# Design review: an antibody Fv against a SnoaL-like domain-containing protein

Target sequence: MNTRDVVNRYYELANRGEWNAWTDLFAEDQVMQEQLAGRVEGRETLRSMMAGFPDMYAEFHNVPQHVVVDGEQAAVVSRITARTHGGDTITAEVANYFRIVDGRIRYMANFHDTAPFAVLSGA

Starting Fv: VH: QVQLQESGPGLVKPSQTLSLTCSFSGFSSDIFPPQIGWIRQPSGKGLEWLAYIIDEPLKFYNPSLKSRLTISKDTSKNQVSLKITSVTAADTAVYFCARYEAFPLDYWGQGTLVTVSS VL: DIQMTQSTSSLSASVGDRVTITCRASQRINNRLAWYQQKPGKAVKLLIYYASNLQSGVPSRFSGSGSGTDYTLTISSLQQEDFATYFCQQLSFFSITFGQGTKLEIK

Predicted starting complex, target first:
């Protein structure tokens, strides 16, 4: 898969909640810099982290708004809409940077405002 | 190399506010500042989580202590602070700070003893 | 709030024994479980994260297993330096809780 195909697949699988297939898009030695979770090293650590994702959100969508692809790099601005199991809603604009090597995500960085996610603290 | 160092008053009188500071270093290559949590251990007892902070809008507190706790982060000083108001002898413990990183707590400070006594 | 229970508060074993320490969550935690070693006078040391992942620098005789609500730390061949207290810890819903600890005493 080329860079654009991998990025499209990333959002497609995330929006279907298919997190094992989503994780398979990543290289074994991947590094993710995640706004809420921090640094995630390795595909299998990422798989373990995502197993808890359904406990965090009752509903989760991450819809691409703008996509820029240049060689092995991509930048995507997307919009998250999510709902907690307690019924609180979250809306946030997200910027992702991707580096795709040999058809797999080798590195990504995820940036967004954290204030919309304060409802997760149960305050 | 990652380092965490707690500093605190050692001795605090009942009813006062206990202030603790965690200074951290060795994280300069990370895009995001480290997420820091506070844990305490009374003598001969288990570990009790107090709070952790991702950043100023996103803080998490132990519900049983929430009304007495304030956690804050000063990224310009590489410091995270915890305040505990209205202390009693029950707040006597060793206080640890630790880095929270994509779950779990992977680096811990050595701890600082705080005694609440008249 | 999720309660973590370590049903055994202390455990005695001999050098070379296989030792298991158990931890139970009050509800499913989706493998968001870590194991820690605490020795007097030393920093708390992370052993296992996400139920089964071995932390760098931890001897391979340590392993973790389990899922859902039931989790286990195993030491395959107990060494004299493994005398310590072991805590499990969960993080779900951005809330951290610890088990009460299991003190491992070497006979």
């Amino acid at each position: 898969m080329n860079t654009r195909d991998v990025v499209n697949r990333y959002y497609e699988l995330a929006n279907r909640g298919e997190w094992n297939a989503w994780t398979d898009l990543f290289a074994e030695d991947q590094v993710m810099q995640e706004q809420l979770a921090g640094r995630v090293e390795g595909r299998e650590t990422l798989r373990s982290m995502m197993a808890g994702f359904p406990d965090m959100y009752a509903e989760f969508h991450n819809v691409p708004q703008h996509v820029v692809v240049d060689g092995e790099q991509a930048a995507v601005v997307s919009r998250i809409t999510a709902r907690t199991h307690g019924g609180d809603t979250i809306t946030a604009e997200v910027a992702n940077y991707f580096r795709i090597v040999d058809g797999r995500i080798r590195y990504m960085a995820n940036f967004h405002d954290t204030a919309p996610f304060a409802v997760l603290s149960g305050a | 190399q990652v380092q965490l160092q707690e500093s605190g008053p050692g001795l605090v009188k009942p009813s006062q506010t206990l202030s603790l500071t965690c200074s951290f270093s060795g994280f300069s290559s990370d895009i995001f500042p480290p997420q820091i949590g506070w844990i305490r251990q009374p003598s001969g007892k288990g570990l009790e989580w107090l709070a952790y902070i991702i950043d100023e809008p996103l803080k998490f507190y132990n519900p049983s202590l929430k009304s007495r706790l304030t956690i804050s982060k000063d990224t310009s000083k590489n410091q995270v602070s915890l305040k505990i108001t209205s202390v009693t002898a029950a707040d006597t413990a060793v206080y640890f700070c630790a880095r929270y990183e994509a779950f779990p707590l992977d680096y811990w400070g050595q701890g600082t003893l705080v005694t609440v006594s008249s | 709030d999720i309660q973590m229970t370590q049903s055994t508060s202390s455990l005695s074993a001999s050098v070379g024994d296989r030792v298991t320490i158990t931890c139970r969550a009050s509800q499913r935690i989706n493998n968001r479980l870590a194991w820690y070693q605490q020795k007097p006078g030393k920093a708390v040391k992370l052993l296992i994260y996400y139920a089964s992942n071995l932390q760098s620098g931890v001897p391979s005789r340590f392993s973790g297993s389990g899922s859902g609500t039931d989790y286990t730390l195993t030491i395959s061949s107990l060494q004299q330096e493994d005398f310590a207290t072991y805590f499990c810890q969960q993080l779900s819903f951005f809330s951290i809780t610890f088990g009460q600890g299991t003190k491992l005493e070497i006979k």

The site spans the target's strand and loop residues from Gln33 to Val40, a helical face from Thr45 to Met56, and the C-terminal region from Tyr107 onward. VH mainly covers the first and last of these, and VL the helical face.

All structures and outcomes here are model predictions, with no experiment behind them. Binder residues are marked VH or VL, and unmarked residues belong to the target. Numbering is sequential along each chain.

## 1. VH Asp55Ser/Pro57Met

Predicted affinity decreases sharply. In the baseline, VH Asp55 hydrogen-bonds to Thr114 and VH Pro57 rests against Ala115. The mutant cannot be placed reliably, so a lost bond or a reshaped CDR-H2 is only a possible cause.

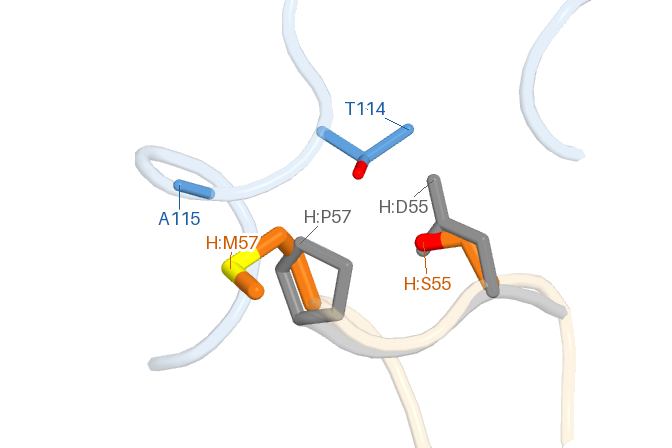
VH Asp55Ser/Pro57Met is overlaid on the baseline pose near Thr114 and Ala115, with old side chains gray, new ones orange and target residues blue. Here and below, any dashes link polar atoms that lie close in one sampled model; the text counts only contacts that most of the models share.

## 2. VH Leu58Tyr and VL Arg32Ser/Phe94Leu

This mutant brings a large decrease in predicted affinity and has no dependable pose. It alters two hydrophobic contacts, VH Leu58 against Thr114 and Ala118, and VL Phe94 against Met56 and Leu120. Their effects cannot be separated from that of losing the lightly engaged VL Arg32.

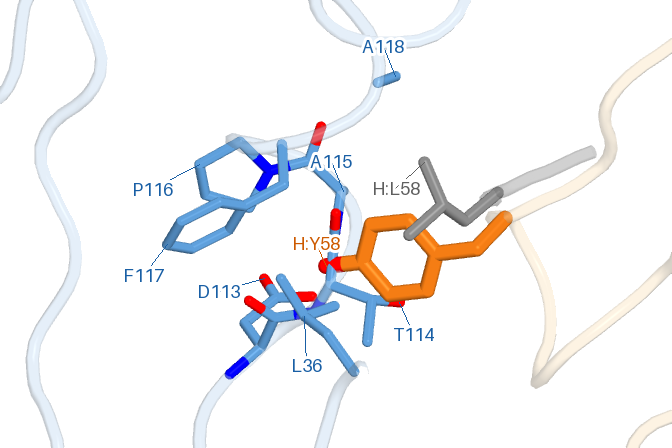
VH Leu58Tyr is overlaid on the baseline pose beside Thr114, Phe117 and Ala118.

## 3. VH Pro57Ala and VL Ile96Trp

Predicted affinity is essentially unchanged, and the baseline stays. VH Ala57 meets Ala115 as proline does, suggesting that the ring is dispensable. Neither side chain at VL 96 engages the target steadily, although nearby VL Phe93 gains contact with Met56.

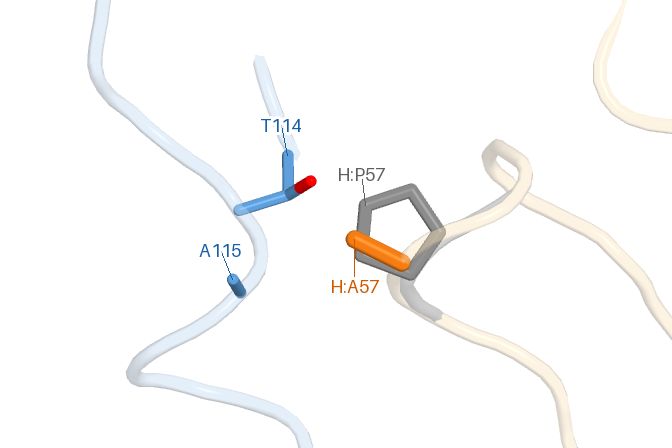
VH Pro57Ala is shown with Thr114 and Ala115.

## 4. VH Phe60Trp and VL Tyr49Ser

The pair decreases predicted affinity. VH Trp60 keeps the Ser121 contact and adds both packing against Leu120 and a hydrogen bond to its backbone. In the framework, however, VL Ser49 loses the tyrosine's contact with Thr45, which may outweigh those gains.

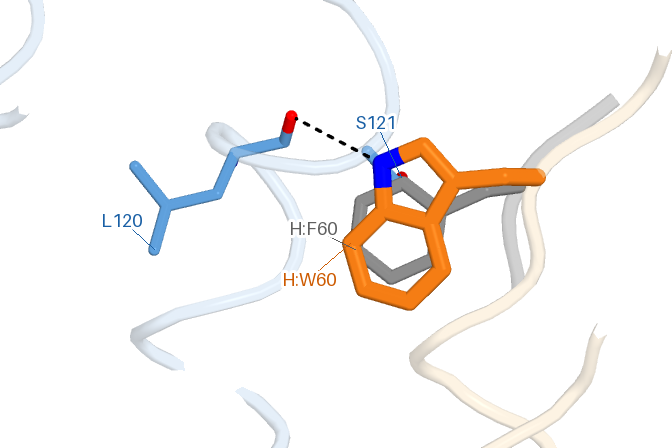
VH Phe60Trp appears beside Leu120 and Ser121.

## 5. VH Ile54Arg/Glu101Trp and VL Asn30Ser

Predicted affinity holds about level, so the mutant is not kept. VH Arg54 hydrogen-bonds to the target backbone at Gln35 and Leu36, residues the isoleucine only grazes. VH Trp101 preserves the contacts with Arg39, while VL Ser30 loses the asparagine's bonds to target Ala51 and Asp55. Gains and losses may cancel.

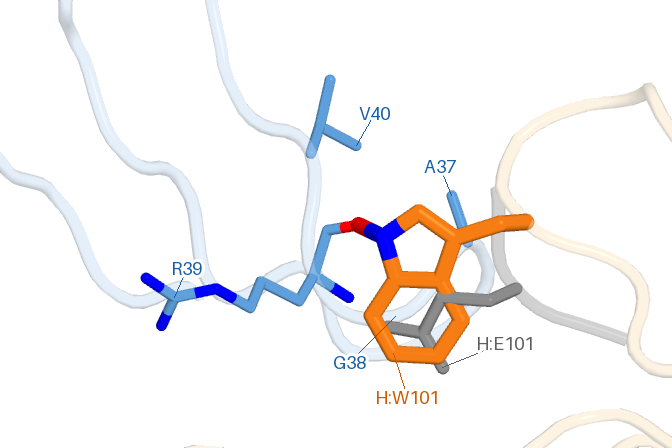
VH Glu101Trp is drawn with Ala37 through Val40.

## 6. VH Phe32Tyr and VL Tyr50Ser/Phe93Asn

A steep decrease in predicted affinity follows. Three aromatic contacts change together: VH Phe32 on target Gln33 to Gln35 and Phe111, VL Tyr50 on Ser48 and Met49, and VL Phe93 on target Asp55. Removing two rings and adding a hydroxyl to the third plausibly disrupts packing, but no reliable pose shows how.

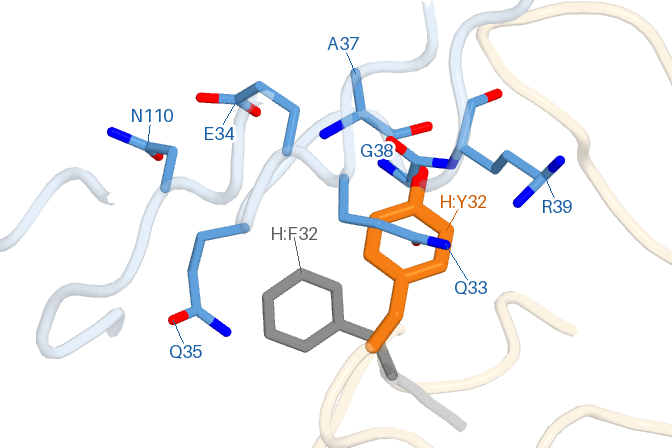
VH Phe32Tyr is superimposed on the baseline pose near target Gln33, Glu34 and Gln35.

## 7. VH Ile31Tyr/Lys59Thr and VL Asn30Met

Predicted affinity decreases greatly, leaving the pose uncertain. Tyrosine may be too bulky where VH Ile31 meets Gln33 and Phe111, and methionine cannot reproduce the polar side-chain bonds of VL Asn30. VH Lys59 only brushes Ser121, though its replacement could also contribute.

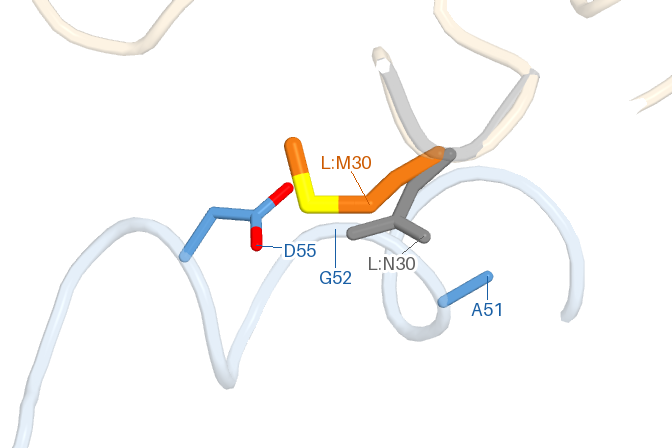
VL Asn30Met is overlaid on the baseline pose beside target Ala51, Gly52 and Asp55.

## 8. VH Asp30Ser

This substitution alone sharply decreases predicted affinity, and no trustworthy pose emerges. VH Asp30 makes only glancing contact with Gln33 and Arg39, too little to explain the result. Its negative charge may attract Arg39, or the side chain may help shape CDR-H1.

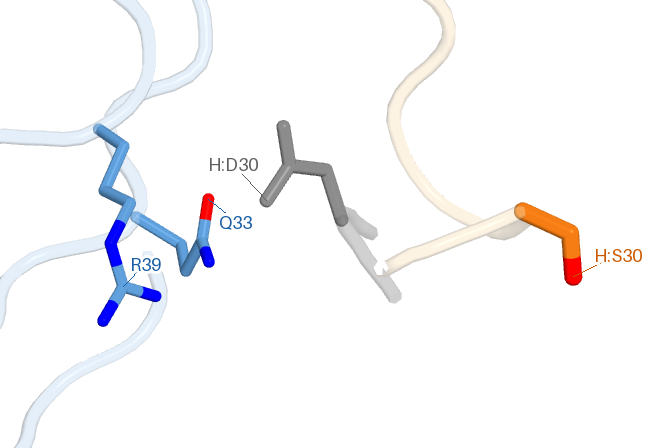
VH Asp30Ser is superimposed on the baseline pose with Gln33 and Arg39.

## 9. VL Asn30Ser

Predicted affinity increases, and this mutant becomes the baseline. Serine keeps the hydrogen bond to target Asp55 and gives up the one to the Ala51 backbone. VL Phe93 gains Met56, but it also does so in mutants 3 to 5 without net benefit. A shorter polar residue may suit this helix, though the contacts do not settle why.

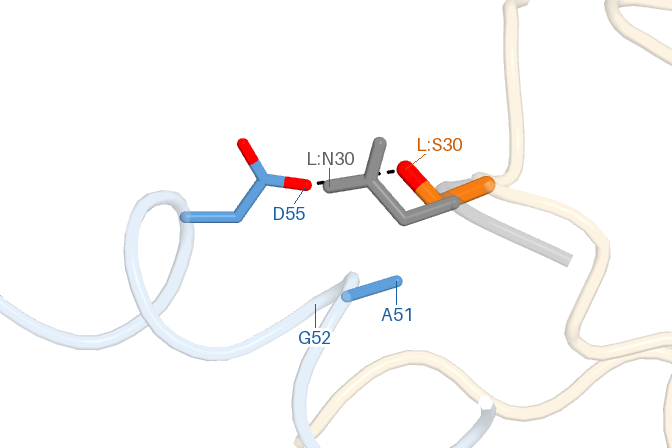
VL Asn30Ser is shown with target Ala51, Gly52 and Asp55.

## 10. VH Ile31Thr and VL Arg32Asn

Against the new baseline, predicted affinity decreases sharply. Threonine offers less nonpolar surface to Gln33 and Phe111, while asparagine removes a positive charge near target Gly52 and Asp55. The pose is unresolved, and either substitution could be responsible.

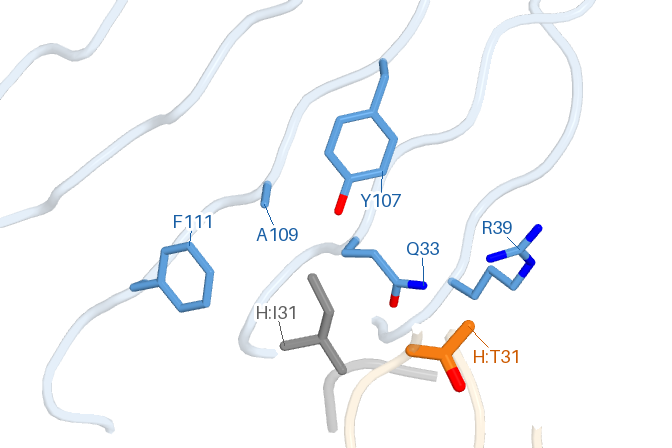
VH Ile31Thr appears with Gln33, Tyr107, Ala109 and Phe111.

## 11. VH Ile31Leu and VL Arg32Gln

Together these increase predicted affinity, and both carry forward. VH Leu31 retains the packing against Gln33 and Phe111, and its backbone now hydrogen-bonds to Gln33. VL Gln32 replaces the loosely engaged arginine, bonding to the Ser48 backbone and lying against Gly52, where the absence of a side chain allows a close approach. Either may supply the gain.

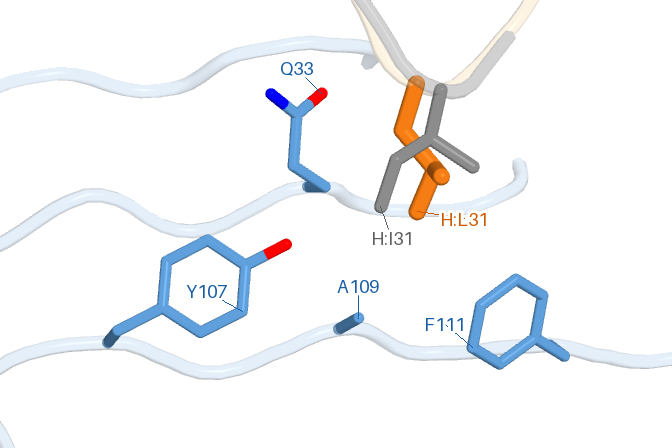
VH Ile31Leu is drawn beside Gln33, Tyr107, Ala109 and Phe111.

## 12. VH Pro57Ala/Glu101Tyr and VL Phe94Thr

Predicted affinity increases, so all three enter the baseline. VH Ala57 still meets Ala115. VH Tyr101 lies against Arg39 and Glu41 but loses the bond to the Arg39 backbone, and VL Thr94 keeps Leu120 while releasing Met56.

Elsewhere, VH Demand on Arg39 is shared more widely, with VH Asp30 now packing against it. VL Phe93 reaches Leu120, and VL Tyr50 leaves Thr45. The benefit may come from this broader resettling, with no single substitution isolated.

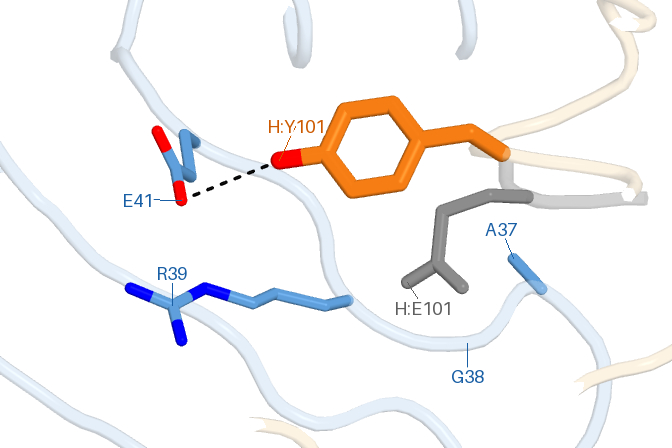
VH Glu101Tyr is shown with Ala37, Gly38, Arg39 and Glu41.

## 13. VH Tyr100Arg/Tyr101Glu

The result is an increase in predicted affinity and a new baseline. Restoring VH Glu101 recovers the hydrogen bond to the Arg39 backbone. VH Arg100 just reaches Leu36, whereas the tyrosine has no stable target contact. These changes apparently outweigh the loss of VH Ser29's backbone bonds to Gln33 and Arg39, and of VH Asp30's packing against Arg39.

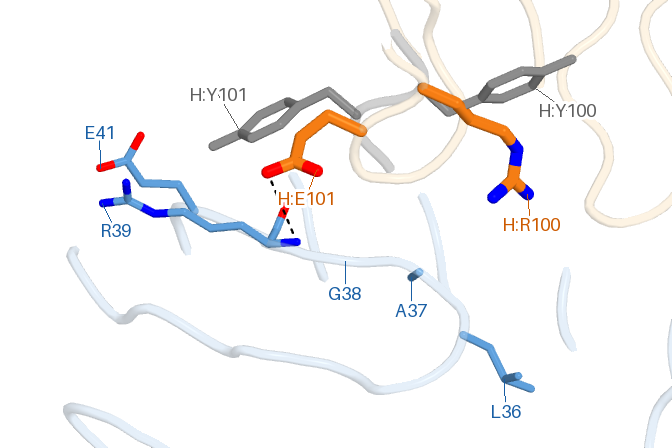
VH Tyr100Arg/Tyr101Glu appears with Leu36 through Arg39 and Glu41.

## 14. VH Leu31Thr

Predicted affinity barely moves, and leucine stays. Threonine covers the same Gln33 and Phe111, while VH Arg100 gains a bond to the Leu36 backbone. This tolerance points toward VL Arg32Asn as the problem in mutant 10, although the baselines differ.

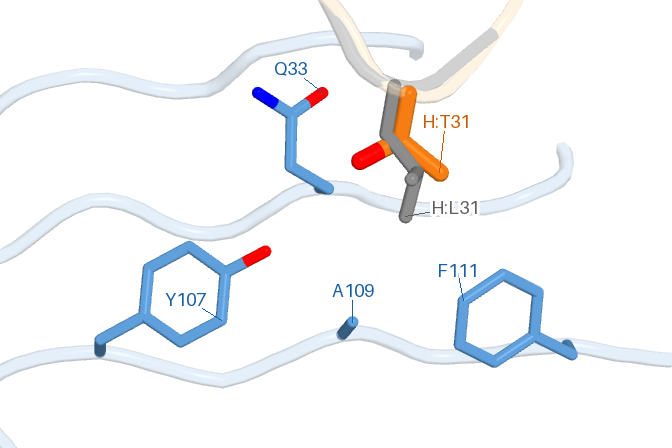
VH Leu31Thr is drawn with Gln33, Tyr107, Ala109 and Phe111.

## 15. VH Asp30Glu and VL Phe93Leu

There is no appreciable change in predicted affinity, and the baseline stands. VH Glu30 preserves the aspartate's salt bridge to Arg39 and adds a hydrogen bond to Gln33, consistent with charge mattering more than length. VL Leu93 keeps Leu36 and Met56 but loses Leu120. New bonds from VH Arg100 to Leu36 and VL Ser30 to target Asp55 may offset that loss.

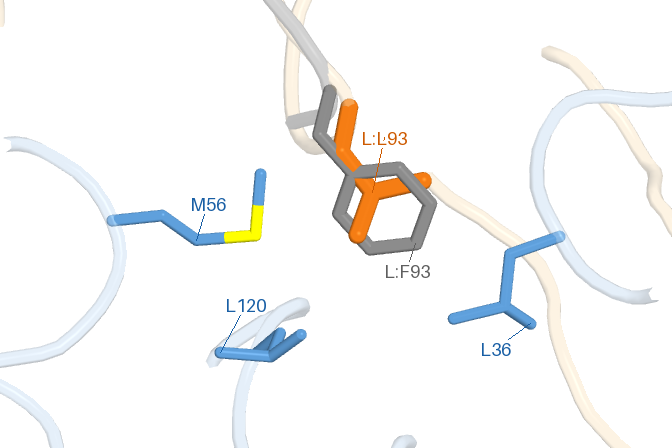
VL Phe93Leu is shown beside Leu36, Met56 and Leu120.

## The resulting design

The best design overall is mutant 13: VH: QVQLQESGPGLVKPSQTLSLTCSFSGFSSDLFPPQIGWIRQPSGKGLEWLAYIIDEALKFYNPSLKSRLTISKDTSKNQVSLKITSVTAADTAVYFCARREAFPLDYWGQGTLVTVSS VL: DIQMTQSTSSLSASVGDRVTITCRASQRISNQLAWYQQKPGKAVKLLIYYASNLQSGVPSRFSGSGSGTDYTLTISSLQQEDFATYFCQQLSFTSITFGQGTKLEIK

It carries VH Ile31Leu/Pro57Ala/Tyr100Arg and VL Asn30Ser/Arg32Gln/Phe94Thr. Its predicted affinity is far higher than that of the starting Fv, and its interface is modelled with confidence.

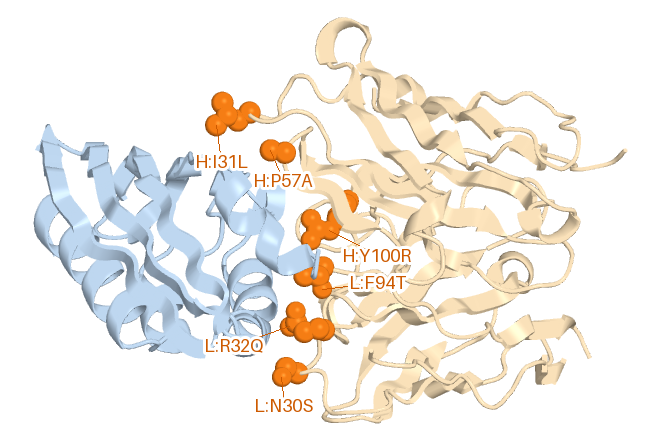
The final complex shows the target in pale blue and the binder in pale orange, with side chains that differ from the start as orange spheres.

## What this target wants from a binder

Along the target's Gln33 to Arg39 stretch, the predictions favor backbone hydrogen bonds from VH Gln35, Glu101 and Ala102, with an acidic residue at VH 30 facing Arg39. VH Phe32 and a moderately sized VH 31, either leucine or threonine, cover Gln33 and Phe111.

On the helical face, they favor polar serine at VL 30 and glutamine at VL 32, alongside the rings of VL Tyr49 and Tyr50. A hydrophobic VL 93, phenylalanine or leucine, bridges Leu36 and Met56. Toward the target's C terminus, the preferred design has VH Asp55 bonding to Thr114, a compact VH 57 against Ala115, and hydrophobic VH Leu58 and Phe60 along the helix.

The clearest thing to avoid is removing the acid at VH 30. Replacing VH Asp55 with serine, trading the rings at VL 49, 50 or 93 for small polar residues, and placing tyrosine at VH 31, 32 or 58 also accompany decreases in predicted affinity, though each is tested only in combination. Extra hydrogen bonds alone do not guarantee a predicted gain.